Minibinder design against a YdhG-like domain-containing protein

Target, a YdhG-like domain-containing protein from Bacteria candidate phyla: MKSPWYEYLNKLDKEKRDIVVTILAIAKKHTLEPEETMSYGVPTLKSNGNYIIAVAAHKNHVGVYPFGEAPIIAVKHMLGDVKTSKGTICFPYNALPTEEQLAAIVAFNLNR

Starting binder, 87 residues: MSREERRVKRIIKEAFTEVVEENPDEFLPDLDPDMIDLLAKAMAPEIVRRGAKTRREIIEEMIRILETEKKIPGSPEELAKSLKKRL

Predicted complex (target, then binder):
């Protein structure tokens, strides 16, 4: 059955597609009762109606969108010099998110 | 996409681009042209459905969506705040 992420992923070049697929697969592994959806054109995971994490590939970074400032504040100690905003974590392609970072973001949103 | 939706999409992209150009440190590198295109493509059909015609009306509906739709990736509150300065 075709994922709702399919068309977004197919527009990416292979390298970026593989990266986004891997990040989403890791995040999904940690998401209780995961639901794949799209949020304003961005691949997104939900759990029990709650928005958990969205991921998009950009020219020079991967955007990780944890749907709020609170999850970013909670994991900021794990991010080193990775640039953040109030709703986005910007991972450069030479320092992609680790499973530990992704798991922490997902865990925060599952328990909020 | 209809002709009206493409027109509205173009206006949305222009407004977001202006927001980024005024505040690059706040919105870059995240709100790049690719992200702006994704958001504009998603918002245009809804704004057309709401009946917005002028640039001011379209920006007002963008703000309303950003303030009420907590499911938008990124920083919708900051975008809405910046857009209000352009009315």
């Amino acid at each position: 059955m075709k994922s709702p992420w399919y068309e977004y992923l197919n527009k990416l070049d292979k390298e970026k597609r593989d990266i986004v697929v891997t990040i989403l697969a890791i995040a999904k592994k940690h998401t209780l009762e995961p639901e794949e959806t799209m949020s304003y054109g961005v691949p997104t995971l939900k759990s029990n109606g709650n928005y958990i994490i969205a991921v998009a590939a950009h020219k020079n970074h991967v955007g990780v969108y944890p749907f709020g400032e609170a999850p970013i504040i909670a994991v900021k100690h794990m991010l080193g010099d990775v640039k953040t905003s109030k709703g986005t974590i910007c991972f450069p392609y030479n320092a992609l998110p680790t499973e530990e970072q992704l798991a922490a973001i997902v865990a925060f949103n599952l328990n909020r | 996409m209809s002709r009206e939706e493409r027109r509205v999409k173009r206006i949305i992209k222009e407004a977001f681009t202006e927001v980024v150009e005024e505040n690059p440190d706040e919105f870059l590198p995240d709100l790049d042209p690719d992200m702006i295109d994704l958001l504009a493509k998603a918002m245009a059909p809804e704004i057309v459905r709401r009946g917005a015609k002028t640039r001011r009306e379209i920006i007002e509906e963008m703000i309303r969506i950003l303030e009420t739709e907590k499911k938008i990736p990124g920083s919708p509150e900051e975008l809405a705040k910046s857009l209000k300065k352009r009315l």

The site comprised the target's Ser39–Val42 segment, a loop bearing His58 and His61, the Lys83–Cys90 stretch, and the aromatics Tyr51, Tyr65 and Phe67. The binder faced it mainly with helices 2 and 3 and the loops following helices 2 and 4. All structures and binding changes were computed, with nothing measured in the lab.

Each trial modified the best design so far, called the reference. Substitutions always refer to the binder.

Trial 1. Predicted affinity after p.Asp32Thr + p.Ile72Pro + p.Ser75Tyr stood far below that of the reference. Asp32 had hydrogen-bonded to target His58, Ile72 had rested against target Tyr40, and Ser75 had bonded to the backbone of target Gly87. The variant could not be placed reliably, so its contacts were unknown.

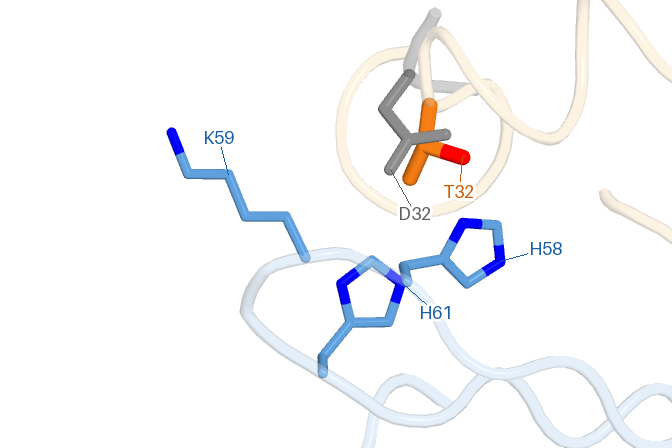
The p.Asp32Thr site laid onto the earlier pose near target His58, Lys59 and His61, with the old side chain gray, the new one orange and target residues blue. Each close-up shows one of several predicted models, with close polar atoms joined by dashes; the discussion ignores those that don't recur across predictions.

Trial 2. Once p.Ala42Val + p.Ile72Asn + p.Ser75Gln was introduced, the modelled interaction weakened sharply, with no dependable binding arrangement. Ala42 in helix 3 and Ile72 had both touched target Tyr40. Added bulk at 42 or polarity at 72 may have disturbed that packing, though neither was separated from the change at 75.

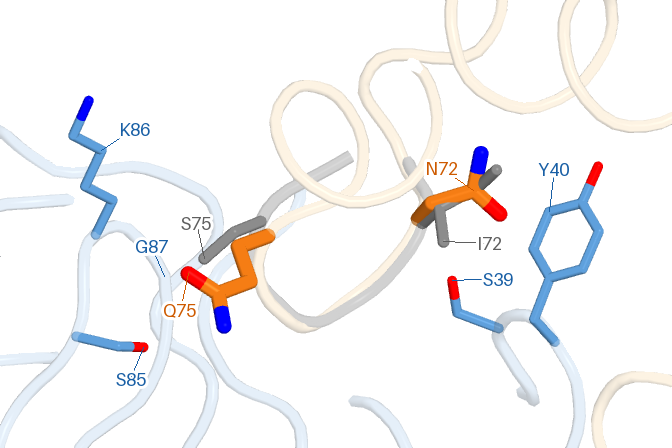
The p.Ile72Asn and p.Ser75Gln sites with target Ser39, Tyr40 and Ser85–Gly87.

Trial 3. According to the model, p.Glu26Tyr + p.Glu69Leu + p.Gly74Arg likely diminished binding greatly. The original residues had only grazed the target: Glu26 at its Ser85, Glu69 at its Tyr40, and Gly74 at its Tyr65, Gly87 and Thr88. Arginine may not have fitted the glycine's space, but the variant's placement was too uncertain to tell.

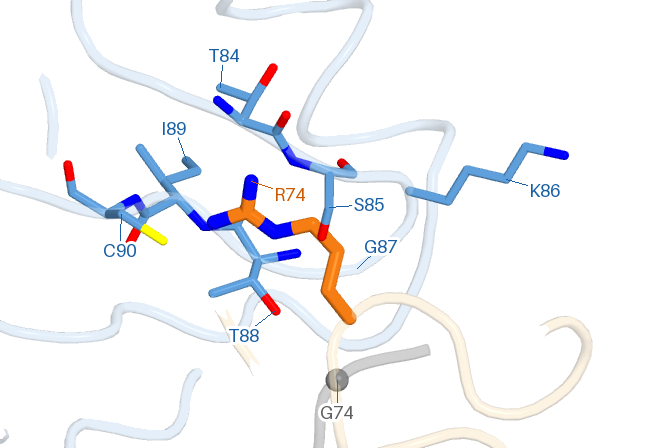
The p.Gly74Arg site laid onto the earlier pose beside target Thr84–Cys90.

Trial 4. Computed affinity after p.Asp32Thr alone fell far below that of the reference, again without a trustworthy pose. This substitution was therefore enough to cause a loss like that of trial 1. Threonine, branched close to the backbone, may have suited the loop poorly or failed to reproduce aspartate's hydrogen bond to target His58.

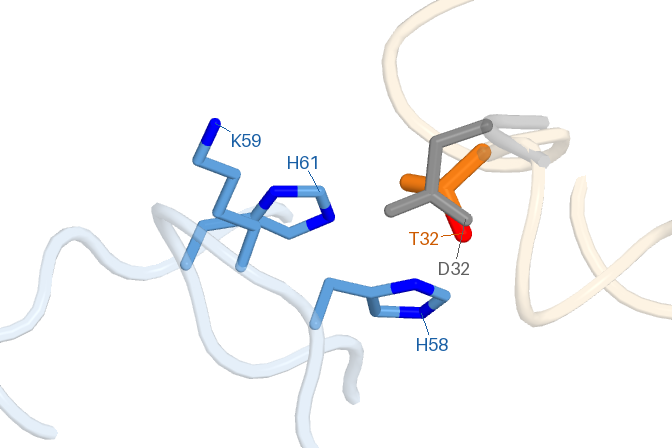
The p.Asp32Thr site laid onto the earlier pose near target His58, Lys59 and His61.

Trial 5. With p.Pro29Leu + p.Asp32Asn + p.Ser75Asn, the predicted interaction strengthened, and this became the reference. In helix 2, Leu29 kept proline's contacts with target Lys83 and Cys90 and traded target His61 for Thr84 and Ser85. Asn32 lay against both target histidines without the former hydrogen bond, while Asn75 only brushed target Lys86 and Gly87. Binder Asp34 gained contact with target His58, and binder Asp30 and Glu78 lost some packing. Leucine's larger nonpolar surface plausibly helped, but no single substitution could be credited.

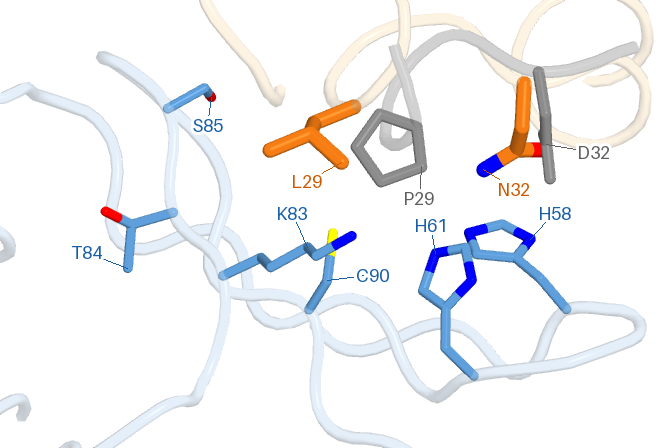
The p.Pro29Leu and p.Asp32Asn sites, with the old binder laid onto the new pose, beside target His58, His61, Lys83–Ser85 and Cys90.

Trial 6. The model suggested that p.Asp34Gln likely had no real effect on binding, and the reference was retained. Gln34, in helix 3, still touched target His58 but lacked aspartate's hydrogen bond to the backbone of target Lys59. That bond and the negative charge seemed dispensable at this stage.

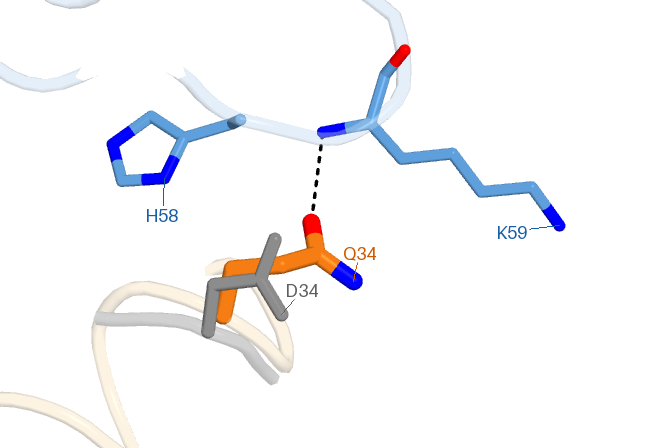
The p.Asp34Gln site with target His58 and Lys59.

Trial 7. Expected affinity after p.Leu29Arg stood far below that of the reference, and no convincing complex emerged. Leu29 had nestled against target Lys83, Thr84, Ser85 and Cys90. A long, positive side chain was probably hard to accommodate there, particularly beside a lysine.

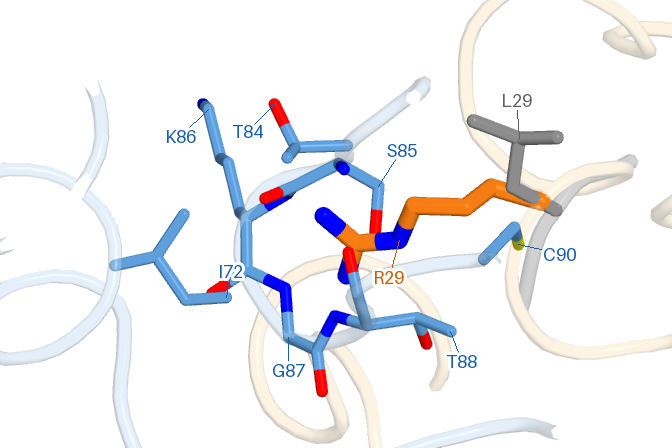
The p.Leu29Arg site laid onto the earlier pose near target Ile72, Thr84–Thr88 and Cys90.

Trial 8. Once p.Asp30Tyr + p.Lys71Tyr + p.Pro73Met was introduced, the computed interaction weakened greatly and the binder's position became uncertain. Asp30 had hydrogen-bonded to target Ser85 and Thr88, Lys71 had lain along target Tyr40 and Tyr51, and Pro73 had sat against target Ser39, Val42, Tyr65 and Phe67. Larger side chains could have disrupted any of these patches.

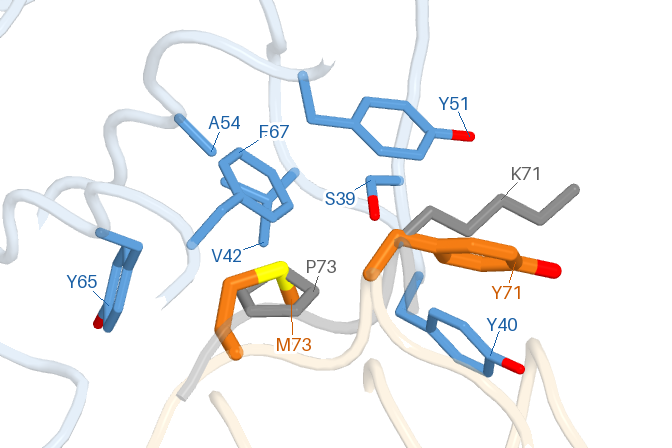
The p.Pro73Met and p.Lys71Tyr sites with target Ser39, Tyr40, Val42, Tyr51, Tyr65 and Phe67.

Trial 9. In the model, p.Ala42Ser likely enhanced binding, and it was carried forward. Serine kept alanine's contact with target Tyr40 and added a hydrogen bond to the backbone of target Gly41. A hydroxyl offering polarity with little extra bulk could explain the gain, although the bond did not persist in later models.

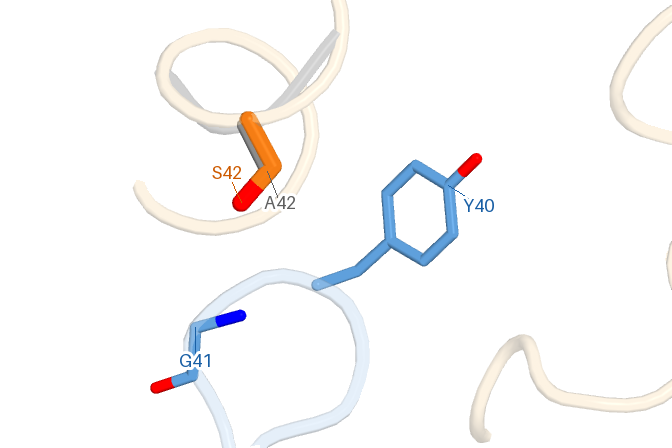
The p.Ala42Ser site with target Tyr40 and Gly41.

Trial 10. Predicted affinity after p.Asp30Tyr + p.Lys70Trp + p.Ile72Phe lay far below that of the reference, with no reliable pose. Aromatic rings replaced a hydrogen-bond partner of target Ser85 and Thr88, a lysine skimming target Phe67, and an isoleucine against target Tyr40. The loss of Asp30 was shared with trial 8, but was never tested alone.

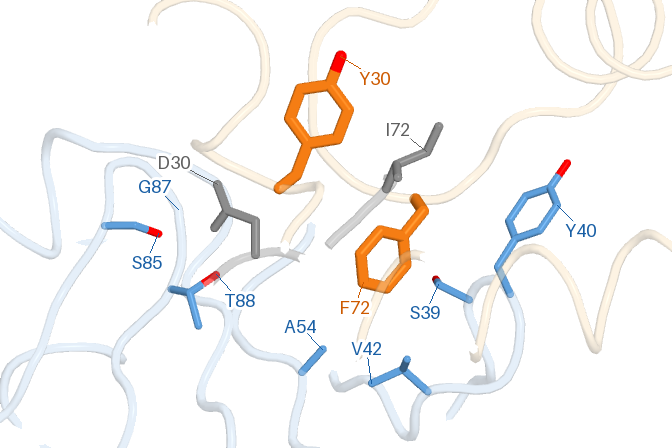
The p.Ile72Phe and p.Asp30Tyr sites with target Ser39, Tyr40, Val42, Ser85, Gly87 and Thr88.

Trial 11. When p.Glu69Asp was introduced, the modelled interaction strengthened, giving a new reference. Glutamate had scarcely reached target Tyr40, whereas aspartate both contacted it and hydrogen-bonded to it. Binder Pro73 also gained contact with that tyrosine, losing target Ser39 and Phe67. The charge was unchanged, so the shorter side chain probably positioned the carboxylate better.

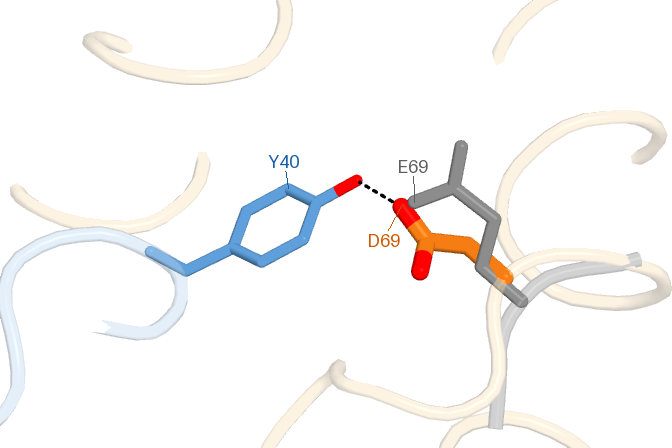
The p.Glu69Asp site with target Tyr40.

Trial 12. By the model's estimate, p.Asp37Glu + p.Ser42Ala + p.Asn75His likely diminished binding considerably. Position 37 made no lasting target contact with either residue, Ala42 still met target Tyr40, and His75 still met target Lys86. The contacts did not explain the loss, though reversing the substitution from trial 9 may have contributed.

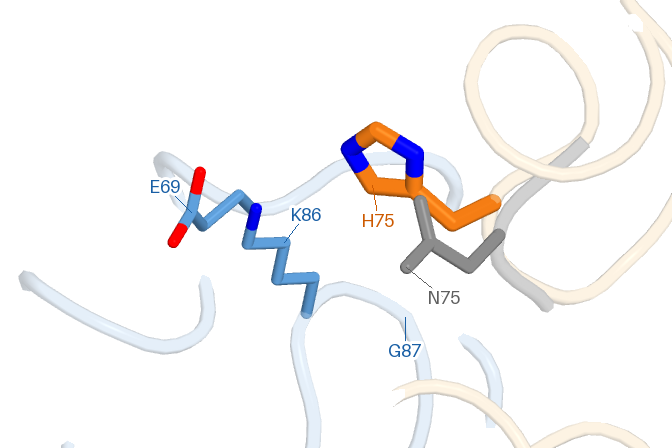
The p.Asn75His site with target Glu69, Lys86 and Gly87.

Trial 13. Computed affinity after p.Asp34Glu stood below that of the reference. Asp34 by now hydrogen-bonded to target His58; glutamate still touched that residue but bonded to the backbone of target Lys59 instead. The extra length may have cost the histidine bond, which had been absent from the reference when the equally long glutamine was tolerated.

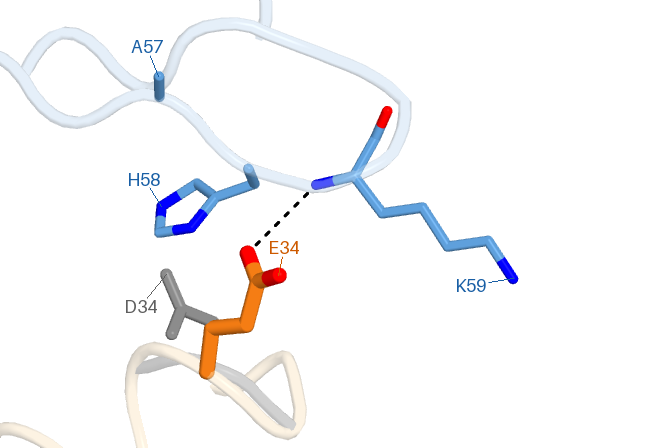
The p.Asp34Glu site with target Ala57, His58 and Lys59.

Trial 14. Once p.Leu39Lys was introduced, the predicted interaction weakened markedly. Leu39, in helix 3, had pressed against target Tyr40, which lysine hardly touched. Replacing a nonpolar neighbor of the ring with a flexible, charged one probably loosened this patch, even though binder Pro73 regained target Ser39.

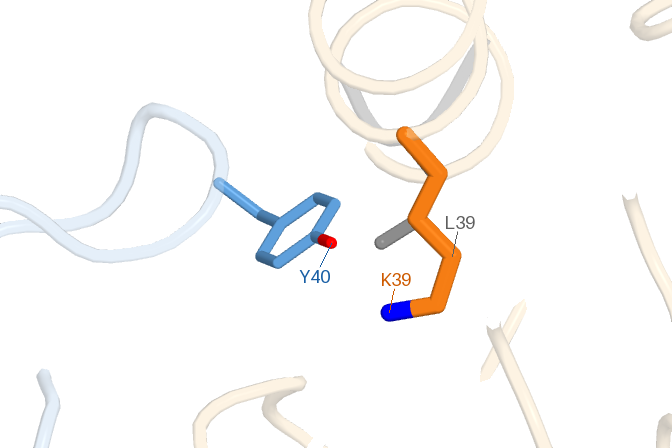
The p.Leu39Lys site with target Tyr40.

Trial 15. The model indicated that p.Lys70Pro likely reduced binding by a large margin. Both residues made only glancing contact with target Tyr51 and Phe67, but binder Asn32 lost a hydrogen bond that it had formed with target His61. Proline's backbone constraint may have reshaped the loop and shifted the binder.

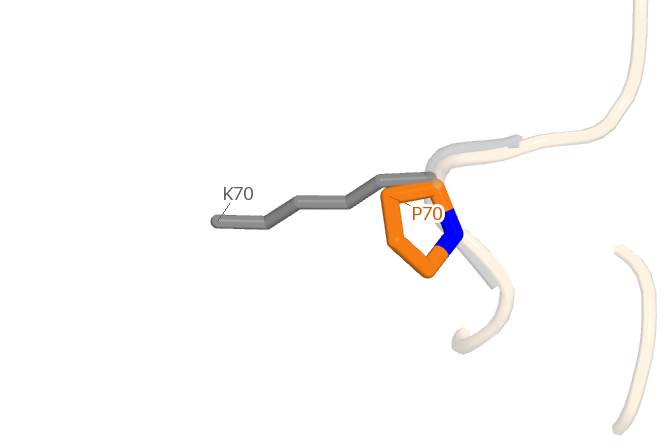
The p.Lys70Pro site, with no target residue close enough to be drawn.

Trial 16. Expected affinity after p.Pro73Leu fell far below that of the reference. Leucine kept target Val42 and Tyr65 but exchanged target Tyr40 for Phe67. Binder Asn32 also lost its bond to target His61, and binder Asp34 parted from target His58. Proline's compact, rigid ring probably set a fit that nonpolar character alone could not supply.

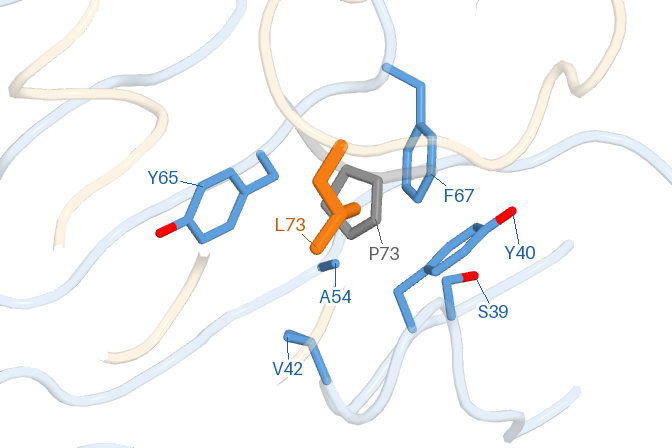
The p.Pro73Leu site with target Ser39, Tyr40, Val42, Tyr65 and Phe67.

Trial 17. With p.Lys71Arg, the computed interaction weakened substantially. Arginine kept lysine's charge and its contacts with target Tyr40 and Tyr51, while packing against target Ser39 gave way to a backbone hydrogen bond. So small a change in contacts did not account for the loss.

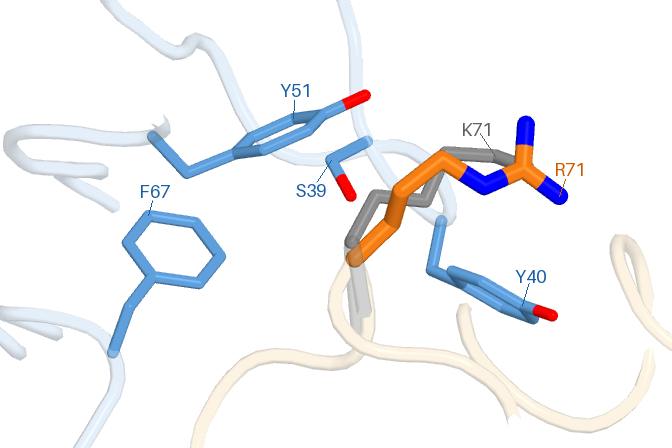
The p.Lys71Arg site with target Ser39, Tyr40, Tyr51 and Phe67.

Trial 18. According to the model, p.Leu29Ile + p.Ile65Met + p.Lys71Arg likely diminished binding greatly. Ile29 gained target Thr88 but lost Thr84 and Cys90. Met65, in helix 4, made fuller contact with target Tyr40, while Arg71 lost it, and binder Asp34 no longer bonded to target His58. Arg71 had caused a large predicted loss alone, so the other two substitutions could not be judged.

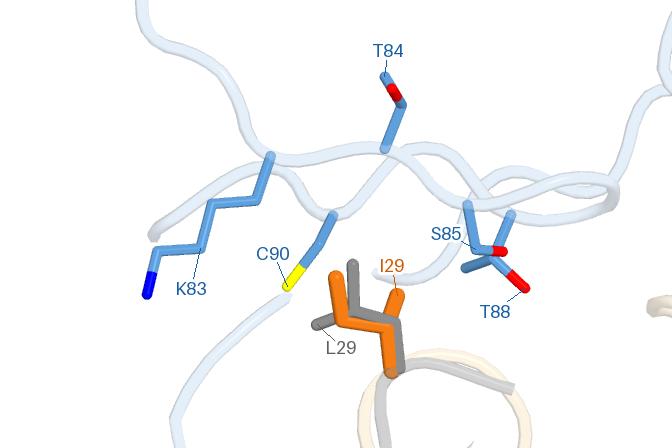
The p.Leu29Ile site with target Lys83–Ser85, Thr88 and Cys90.

Trial 19. Predicted affinity after p.Asn75Phe stood far below that of the reference. Asparagine had rested against target Lys86, whereas phenylalanine found no steady partner. Binder Leu29 lost target Ser85, and binder Asn32 and Asp34 lost their bonds to the target histidines. The bulky ring may have unsettled the loop and, through it, the wider interface.

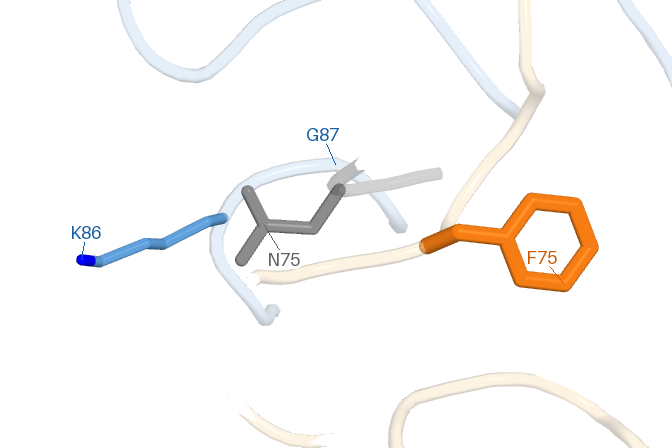
The p.Asn75Phe site with target Lys86 and Gly87.

The best design was that of trial 11, carrying p.Pro29Leu + p.Asp32Asn + p.Ala42Ser + p.Glu69Asp + p.Ser75Asn. It had a confidently modelled interface and was predicted to bind far better than the starting binder.

Final sequence: MSREERRVKRIIKEAFTEVVEENPDEFLLDLNPDMIDLLAKSMAPEIVRRGAKTRREIIEEMIRILETDKKIPGNPEELAKSLKKRL

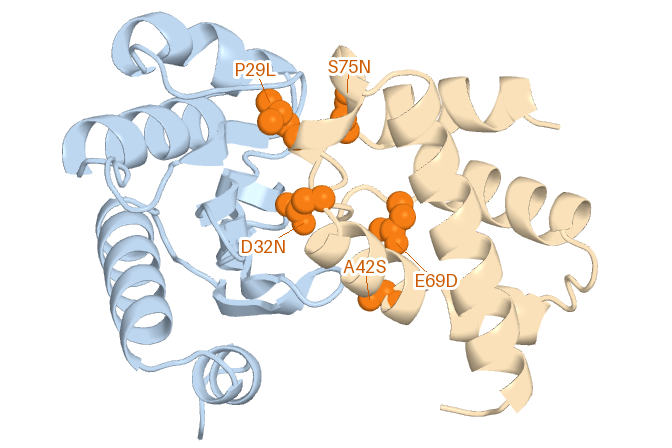
The final complex, with the target pale blue, the binder pale orange and side chains differing from the start as orange spheres.

The predictions favored a binder that closely surrounded target Tyr40, using nonpolar Leu39, Met43, Ile72 and Pro73 together with the short polar side chains of Ser42 and Asp69. Lys71 lay across target Tyr40 and Tyr51, while Met35 and Pro73 covered target Val42 and Tyr65. At the target's histidines, the favored design used Asn32 and Asp34 as short hydrogen-bonding partners. Along the target's Lys83–Cys90 stretch, it used nonpolar Leu29, a hydrogen-bonding Asp30, a small polar residue at 75, and Glu78 in a salt bridge with target Lys86.

The predictions disfavored positive charge at binder positions 29 and 39, threonine at 32, glutamate at 34, proline at 70, arginine at 71, leucine at 73 and phenylalanine at 75. Every variant that added an aromatic ring fared much worse, although most carried other substitutions too. The clearest predicted gains came from small adjustments to side chains beside target Tyr40.